# Edits to a minibinder against an N-acetyltransferase domain-containing protein

The target is an N-acetyltransferase domain-containing protein.

Target sequence: MSMMSIRAATPRDREAIRLVEEHAFGQQAEAGLVDALVTGGDAVVELVADEDGQVVGHILFSRLFVQNGGKSFPAVALAPLAVEPSFHGTGIGGALIREAHIRLKDAGETLAMVLGDPAYYGRFGYNHTRAENFESEYQGEALQALAWGEAPEAGKLVYASAFTALAA

Starting binder sequence: MEKLKDEPYLYLDENGRWHLKFSSLSEKQQKELLELLNEENKDKKPVKGTASVYREKDGNEKYYRIVVRIRFADGTIEVLFIRMKEE

Co-folded model of the target and the binder:
Amino acid sequence: MSMMSIRAATPRDREAIRLVEEHAFGQQAEAGLVDALVTGGDAVVELVADEDGQVVGHILFSRLFVQNGGKSFPAVALAPLAVEPSFHGTGIGGALIREAHIRLKDAGETLAMVLGDPAYYGRFGYNHTRAENFESEYQGEALQALAWGEAPEAGKLVYASAFTALAA
Amino acid sequence: MEKLKDEPYLYLDENGRWHLKFSSLSEKQQKELLELLNEENKDKKPVKGTASVYREKDGNEKYYRIVVRIRFADGTIEVLFIRMKEE
């Protein structure tokens, strides 16, 4: 019998989160982005996958706005998603995404953005066609959206300021 | 992965301990699962839990994957992903 759990991140998890992010990406930029988003109060949903008291996966959704005609619509951005390399192919990333989506929907969120591999994120309902009319410096086929309710189909994407500082 | 139609029944008693009825597991496996659930909640106050079960293959081995969603009195949620060999 083996067990993994998914739960909200706590202050005690900060160092472990940094490590799993650095291991997954092979660099420090994503861990730095996470720290800045959390410190800036921009985290909307932050989850960890915990196996036997060790953080082996992490996902963060941060506050994003869609600006259109002087109006601002709240949305969320998935960045980053990290799984310890030795745990790849075990379904942890998908479990993190699916649980985060449940919590986001329960909180009344209706629109999520991701920048990543369409073959991977497409499994969870993200697609570029839903994102193609947004104005963003990240625009391209890897920019994808998922909507769970009424939400804009166009406008300027305004990410949390931590993304600007890190050129993420 | 195939979801089983015979879903587990989870119940909290007056003392905050879990009870489980899940006929697809052996009596030994049900005991192991209950011990895990009660130990995981030892220092917390669970108020509700639900479980779903899936069949899973890894090579020639067959497994149950049990997903338990637990809500605690402080409003937090923990989701447990438990893997047990199909016997």
């Amino acid at each position: 019998m083996s067990m993994m759990s998914i739960r909200a991140a706590t202050p005690r998890d900060r160092e472990a989160i940094r490590l799993v992010e650095e291991h997954a990406f092979g660099q420090q930029a994503e861990a730095g982005l996470v720290d800045a988003l959390v410190t800036g109060g921009d985290a909307v949903v932050e989850l960890v996958a915990d196996e036997d008291g060790q953080v082996v996966g992490h996902i963060l959704f941060s506050r994003l706005f869609v600006q259109n005609g002087g109006k601002s619509f709240p949305a969320v951005a998935l960045a980053p998603l990290a799984v310890e390399p030795s745990f790849h192919g075990t379904g942890i990333g998908g479990a993190l995404i699916r649980e985060a989506h449940i919590r986001l929907k329960d909180a009344g969120e209706t629109l999520a953005m991701v920048l990543g591999d369409p073959a991977y994120y497409g499994r969870f309902g993200y697609n570029h066609t839903r994102a193609e009319n947004f104005e963003s410096e990240y625009q391209g086929e890897a920019l994808q959206a998922l909507a769970w309710g009424e939400a804009p189909e166009a406008g300027k994407l305004v990410y949390a300021s931590a993304f600007t500082a890190l050129a993420a | 992965m195939e979801k089983l139609k015979d879903e587990p029944y989870l119940y909290l008693d007056e003392n905050g301990r879990w009870h489980l009825k899940f006929s697809s597991l052996s009596e030994k496996q049900q005991k192991e699962l209950l011990e895990l659930l009660n130990e995981e909640n030892k220092d917390k106050k669970p108020v509700k839990g639900t479980a779903s079960v899936y069949r899973e293959k890894d090579g020639n081995e067959k497994y149950y994957r049990i997903v338990v969603r637990i809500r605690f009195a402080d409003g937090t949620i923990e989701v447990l992903f438990i893997r047990m060999k199909e016997e």

All structures and outcomes here are computed predictions, and none has been checked by experiment.

Step 1. The R69→Q/M84→Q variant is predicted to bind far less strongly than the starting design, which remains the reference. In that design, binder R69 on strand 4 forms a salt bridge with target E99, despite lying near the like charge of target R103, and binder M84 on strand 5 packs against target M1. The variant has no reliable pose. Glutamine removes a charge at one site and a nonpolar surface at the other, and either loss could matter.

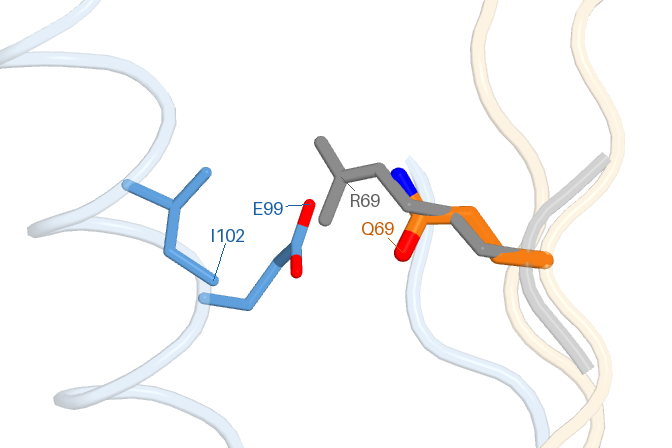
R69→Q near target E99 and I102, laid onto the earlier pose, with the old side chain gray, the new one orange and target residues blue. These views use one predicted model apiece and draw its polar contacts as dashes; the description keeps to bonds found in a majority of the models.

Step 2. Carrying L36→I/L80→F, the modelled complex appears about as stable as the reference, which is kept. In binder helix 1, I36 covers target M1 and M3 as leucine did. On strand 5, F80 keeps target S5 but loses M3, while binder E78 gains contact with target R7. These hydrophobic exchanges seem tolerated as a pair.

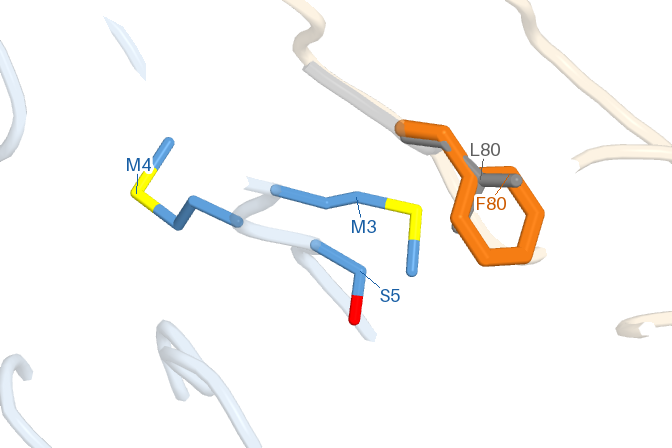
L80→F beside target M3, M4 and S5.

Step 3. For E78→T/R83→Y/M84→Y, the computed outcome is negative for binding, and the reference stands. Binder E78 on strand 5 hydrogen-bonds to target S5, whereas the shorter threonine only grazes S5, I6 and R7. Binder Y83 keeps the backbone hydrogen bond with target S2, and Y84 still rests on target M1. The lost bond to S5 is the most evident explanation, though it is not isolated.

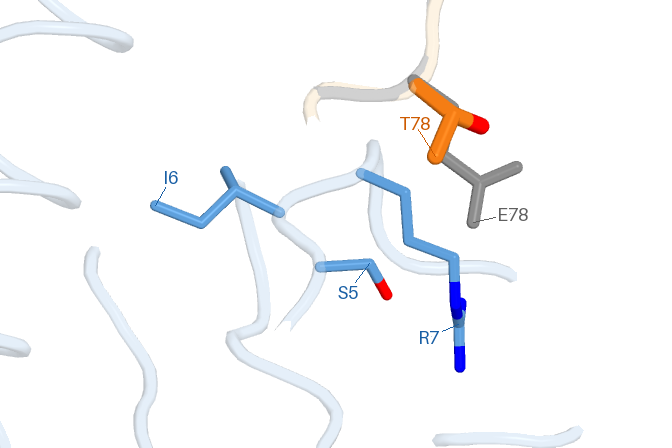
E78→T beside target S5, I6 and R7.

Step 4. Y9→D/E40→H/F81→Y is predicted to give a tighter binder, which becomes the reference. Like phenylalanine, binder Y81 on strand 5 pairs its backbone with target M4 and packs against M4, I6 and A95. Binder H40 in helix 1 touches target M3 more lightly than glutamate did, and position 9 on strand 1 has no lasting contact in either form. The contacts do not explain the gain.

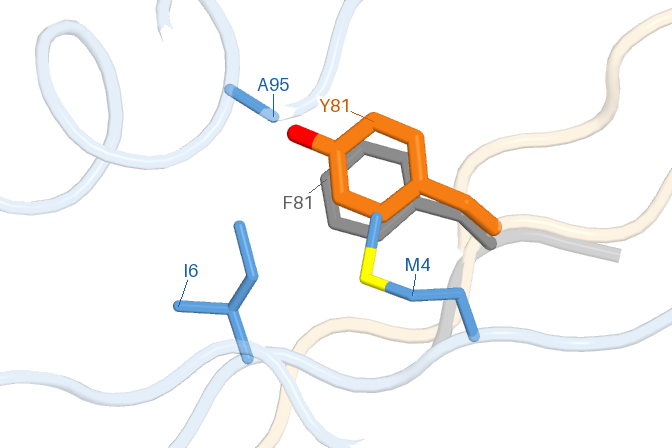
F81→Y among target M4, I6 and A95.

Step 5. The R65→Q/V79→L variant seems, in the model, to bind less strongly than the reference and is dropped. Binder Q65 on strand 4 loses the arginine's marginal contact with target T90. Binder L79 on strand 5 keeps the backbone bond with target I6 and the packing on E99, and adds packing on I6. Leucine favors strands less than valine does, but the contacts show no clear cause.

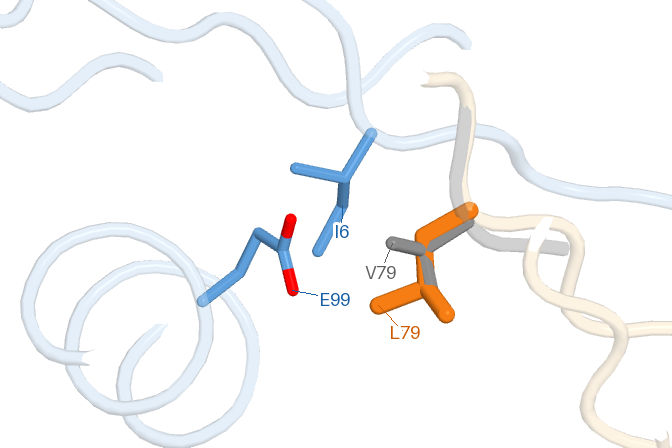
V79→L beside target I6 and E99.

Step 6. With R69→M/Y81→E, the predicted complex is far less stable than the reference, which is retained. No dependable pose emerges. Methionine cannot reproduce the salt bridge from binder R69 to target E99, and glutamate replaces the ring that lay against target M4, I6 and A95 with a charge. Both changes are plausibly costly, and this step cannot separate them.

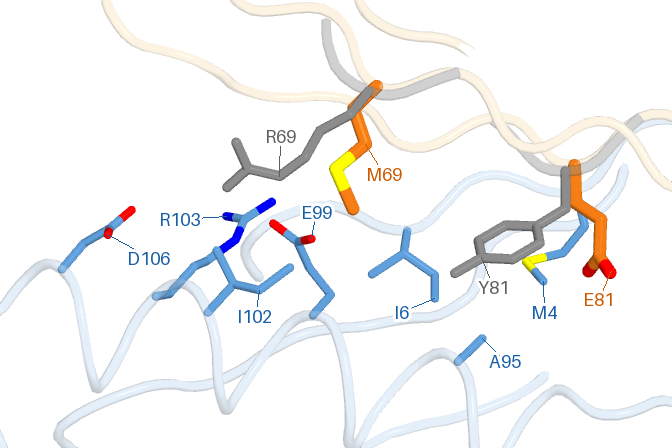
Y81→E and R69→M laid onto the earlier pose, with target M4, I6, A95, E99, I102, R103 and D106.

Step 7. N41→I/K45→P/R83→K computes as roughly flat for binding, so the reference is unchanged. Binder positions 41, in helix 1, and 45, in a loop, have no persistent target contact before or after. Binder K83 keeps both the positive charge and the backbone bond with target S2, consistent with a conservative exchange.

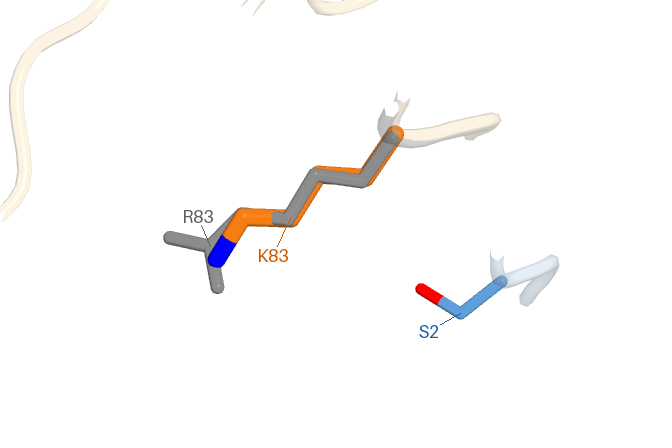
R83→K beside target S2.

Step 8. F72→Y/M84→V likely makes a tighter binder, according to the prediction, and the variant becomes the reference. Binder position 72 on strand 4 makes no stable target contact with either ring. Binder V84 packs against target M1 as methionine did, and binder L33 now joins it. A compact, strand-favoring valine may let helix 1 settle around M1, although a contribution from Y72 cannot be excluded.

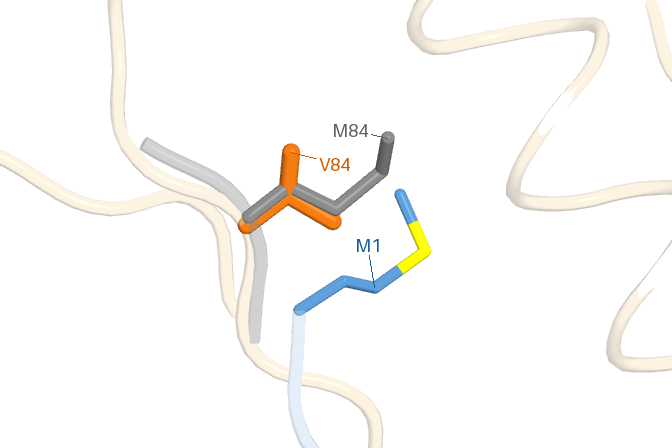
M84→V beside target M1.

Step 9. The R65→A/T76→E variant is predicted to bind more strongly than the reference and replaces it. Binder A65 gives up a faint contact with target T90, and position 76 on strand 5 has no steady contact before or after. However, binder Y81 trades its packing on target I6 for packing on G91 and a hydrogen bond to the T90 backbone, a bond that phenylalanine's side chain could not make. The binder's own M1 also reaches target R98. Alanine may free room near the target loop that the bulkier glutamine of step 5 does not, but E76 could also contribute.

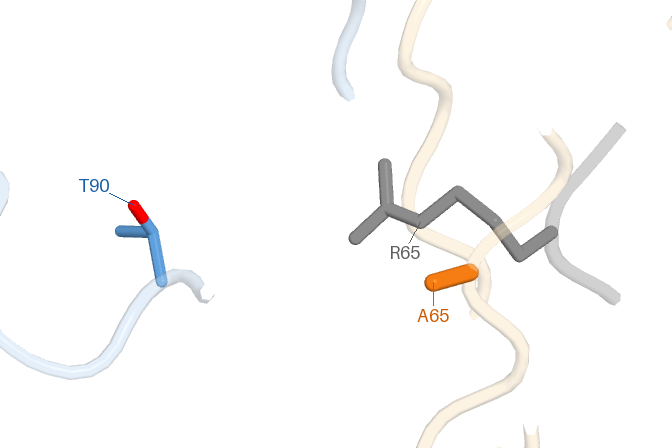
R65→A near target T90.

Step 10. Carrying E56→K/E78→D/I82→V, the computed complex appears less stable than the reference, and the edits are discarded. Binder D78 loses the hydrogen bond to target S5 and only brushes I6 and R7. As aspartate keeps the charge, glutamate's reach may be what counts. Binder V82 still packs against target M1 and M3. On strand 3, binder K56 grazes only target G91, where glutamate also grazed T90, and binder M1 leaves target R98.

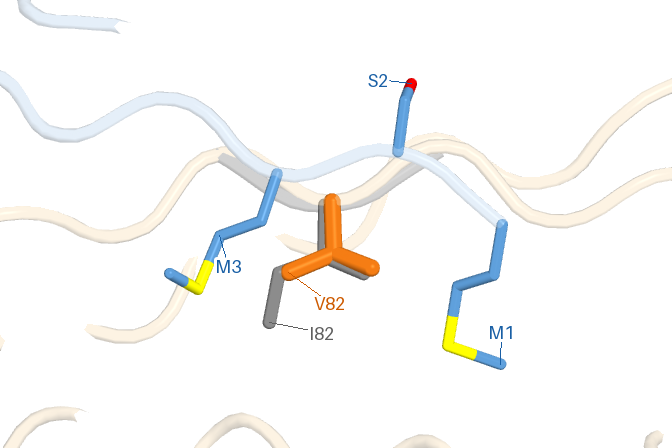
I82→V beside target M1, S2 and M3.

Step 11. For L33→Q/R83→E, the computed outcome is strongly negative for binding, and the reference holds. Binder Q33 hardly meets target M1, which leucine packed against, and binder L36 and L80 both lose target M3. Binder E83 retains the arginine's backbone bond with target S2 and its packing on T90. The polar glutamine may loosen the hydrophobic cluster around the two target methionines, though the charge reversal could add to the loss.

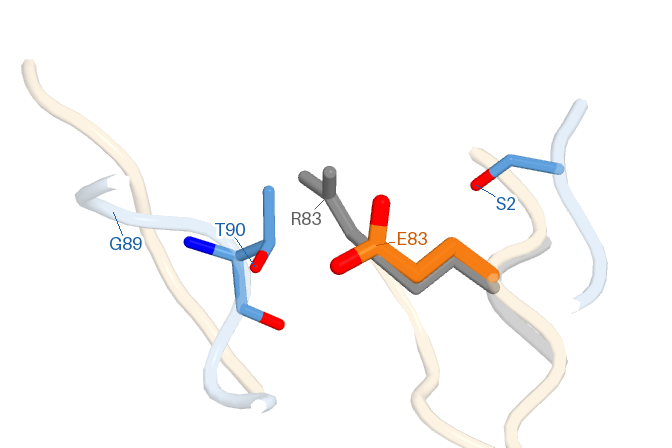
R83→E near target S2, G89 and T90.

Step 12. L33→F/L36→W is expected to make a far looser binder than the reference and is not kept. Binder F33 still packs against target M1, but W36 holds only M3, where leucine held both. Packing also disappears between binder E32 and target M1, binder H40 and target M3, and binder E78 and target S5. The two large rings probably crowd helix 1 out of position, suggesting that size matters here as well as hydrophobicity.

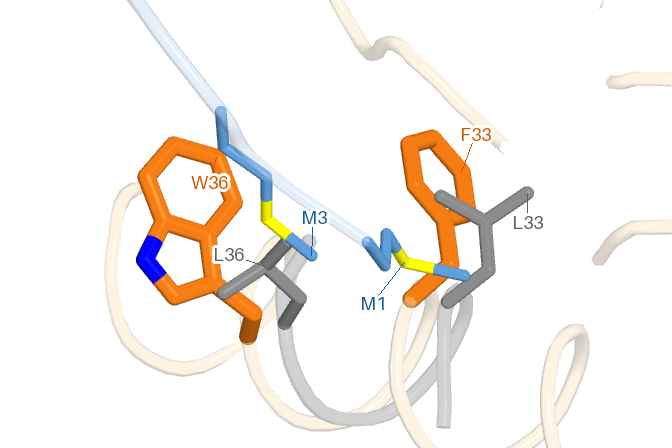
L36→W and L33→F beside target M1 and M3.

Step 13. In the model, the Y54→E/E56→Q variant seems to bind more strongly than the reference, and it is carried forward. Binder E56 only skimmed target T90 and G91, whereas Q56 hydrogen-bonds to the T90 backbone. Its amide can donate to a carbonyl, which a charged glutamate cannot. Also on strand 3, binder E54 loses the tyrosine's light touch on target R98, and binder M1 leaves R98 too. The new bond is a likely, but not isolated, source of the gain.

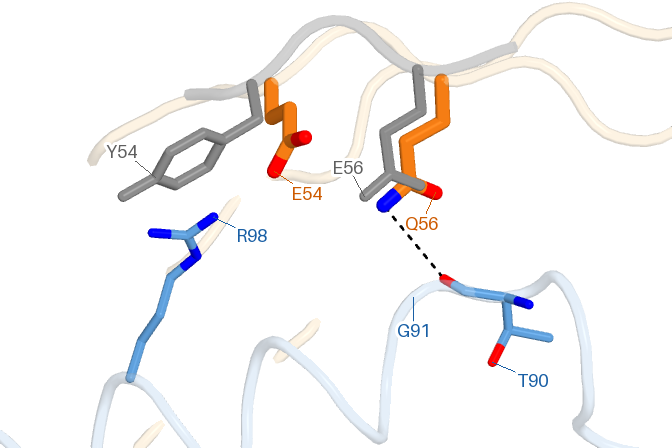
E56→Q and Y54→E near target T90, G91 and R98.

Step 14. With R69→N/I77→D/R83→Y, the predicted complex is less stable than the reference, which stays. Binder N69 loses the salt bridge and packing with target E99. On strand 5, binder D77 keeps its backbone hydrogen bond to target R103 but not isoleucine's packing. Binder Y83 still pairs with target S2, but lacks the packing on T90 and the bond to its backbone that R83 makes in the reference. Binder Y81 slips from the target's T90–G91 loop back to I6, which binder V79 no longer packs against. The cost may be spread over these losses.

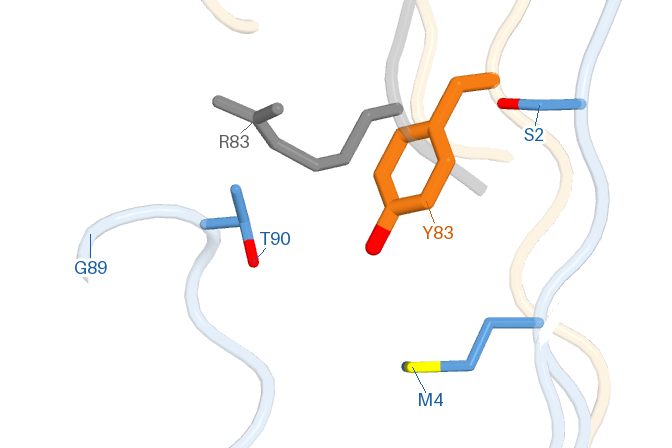
R83→Y near target S2, M4, G89 and T90.

Step 15. E32→G/L80→Y computes as strongly negative for binding, leaving the reference in place. Binder G32 has no side chain to continue glutamate's packing on target M1, and glycine tends to destabilize helices. Binder Y80 keeps target M3 and S5, and binder E78 gains target R7. Elsewhere, binder Y81 loses its bond to target T90 and meets I6, while binder R69 and V79 stop packing on target E99 and I6, respectively. Since a ring at 80 is tolerated in step 2, the glycine or the added hydroxyl may be responsible.

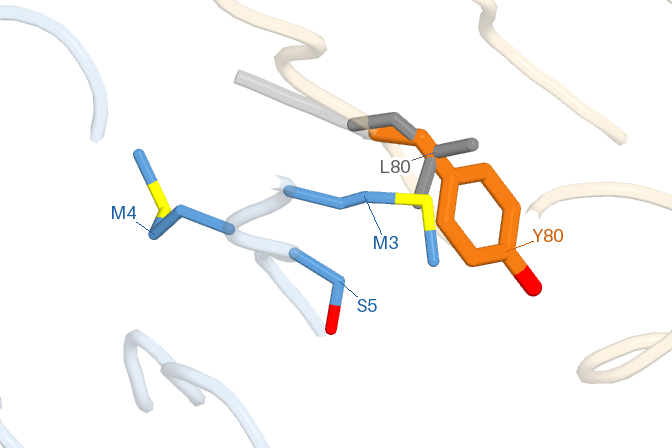
L80→Y beside target M3, M4 and S5.

Step 16. Q29→R/E78→M is predicted to give a much looser binder than the reference and is set aside. Binder position 29 in helix 1 only grazes target M1 in either form. Binder M78 packs against target S5 but lacks glutamate's hydrogen bond, so length alone seems insufficient. Binder L33 and L36 lose target M1, and binder R69 no longer packs on target E99. A new salt bridge from binder E54 to target R98 and renewed packing of binder Y81 on target I6 apparently do not compensate.

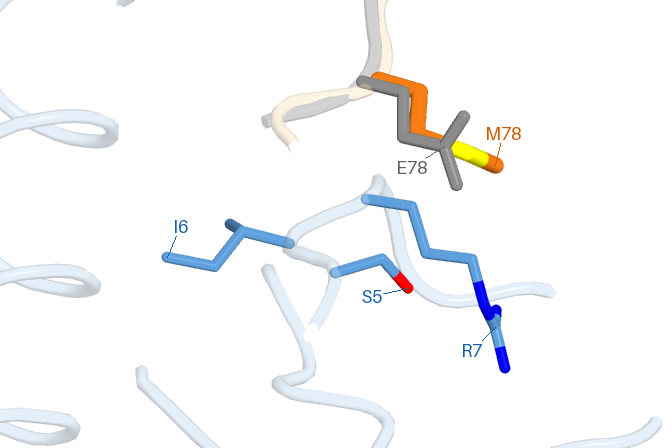
E78→M beside target S5, I6 and R7.

The best design overall is that of step 13, carrying Y9→D/E40→H/Y54→E/E56→Q/R65→A/F72→Y/T76→E/F81→Y/M84→V. It is predicted to bind far better than the starting design, with a confidently modelled interface.

Final binder sequence: MEKLKDEPDLYLDENGRWHLKFSSLSEKQQKELLELLNEHNKDKKPVKGTASVERQKDGNEKYYAIVVRIRYADGEIEVLYIRVKEE

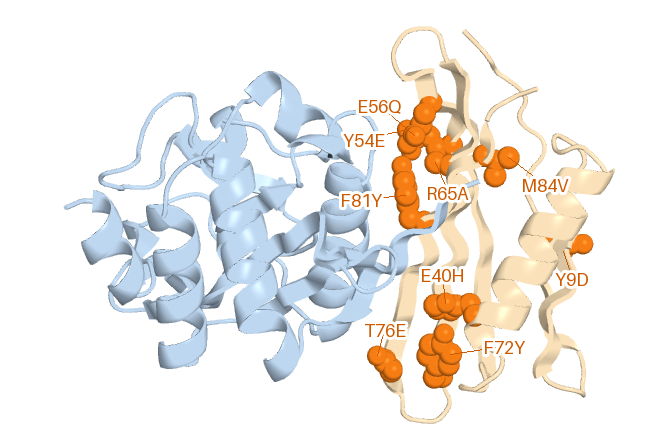
The whole final complex, with the target pale blue, the binder pale orange and side chains that differ from the start as orange spheres.

The predictions favor a binder that pairs strand 5 with the target's N-terminal strand, through backbone bonds from binder 79, 81 and 83 to target I6, M4 and S2. Around target M1 and M3, they favor moderately sized aliphatic side chains at binder L33, L36, L80, I82 and V84, flanked by E32 and H40. Binder 78 does best as glutamate, which reaches and hydrogen-bonds to target S5. Against the target helix, the preferred arrangement has binder R69 bridging to E99, V79 packing on E99 and I77 on R103. At the target's T90 loop, it has hydrogen-bond donors at binder Q56, Y81 and R83, a small residue at 65, and the Y81 ring against target M4, G91, I92 and A95.

The predictions disfavor removing the charge at binder 69, replacing E78, putting a charge at 81, and placing glycine at 32, a polar residue at 33 or large rings at both 33 and 36. Every step combines edits, so each of these preferences is an inference.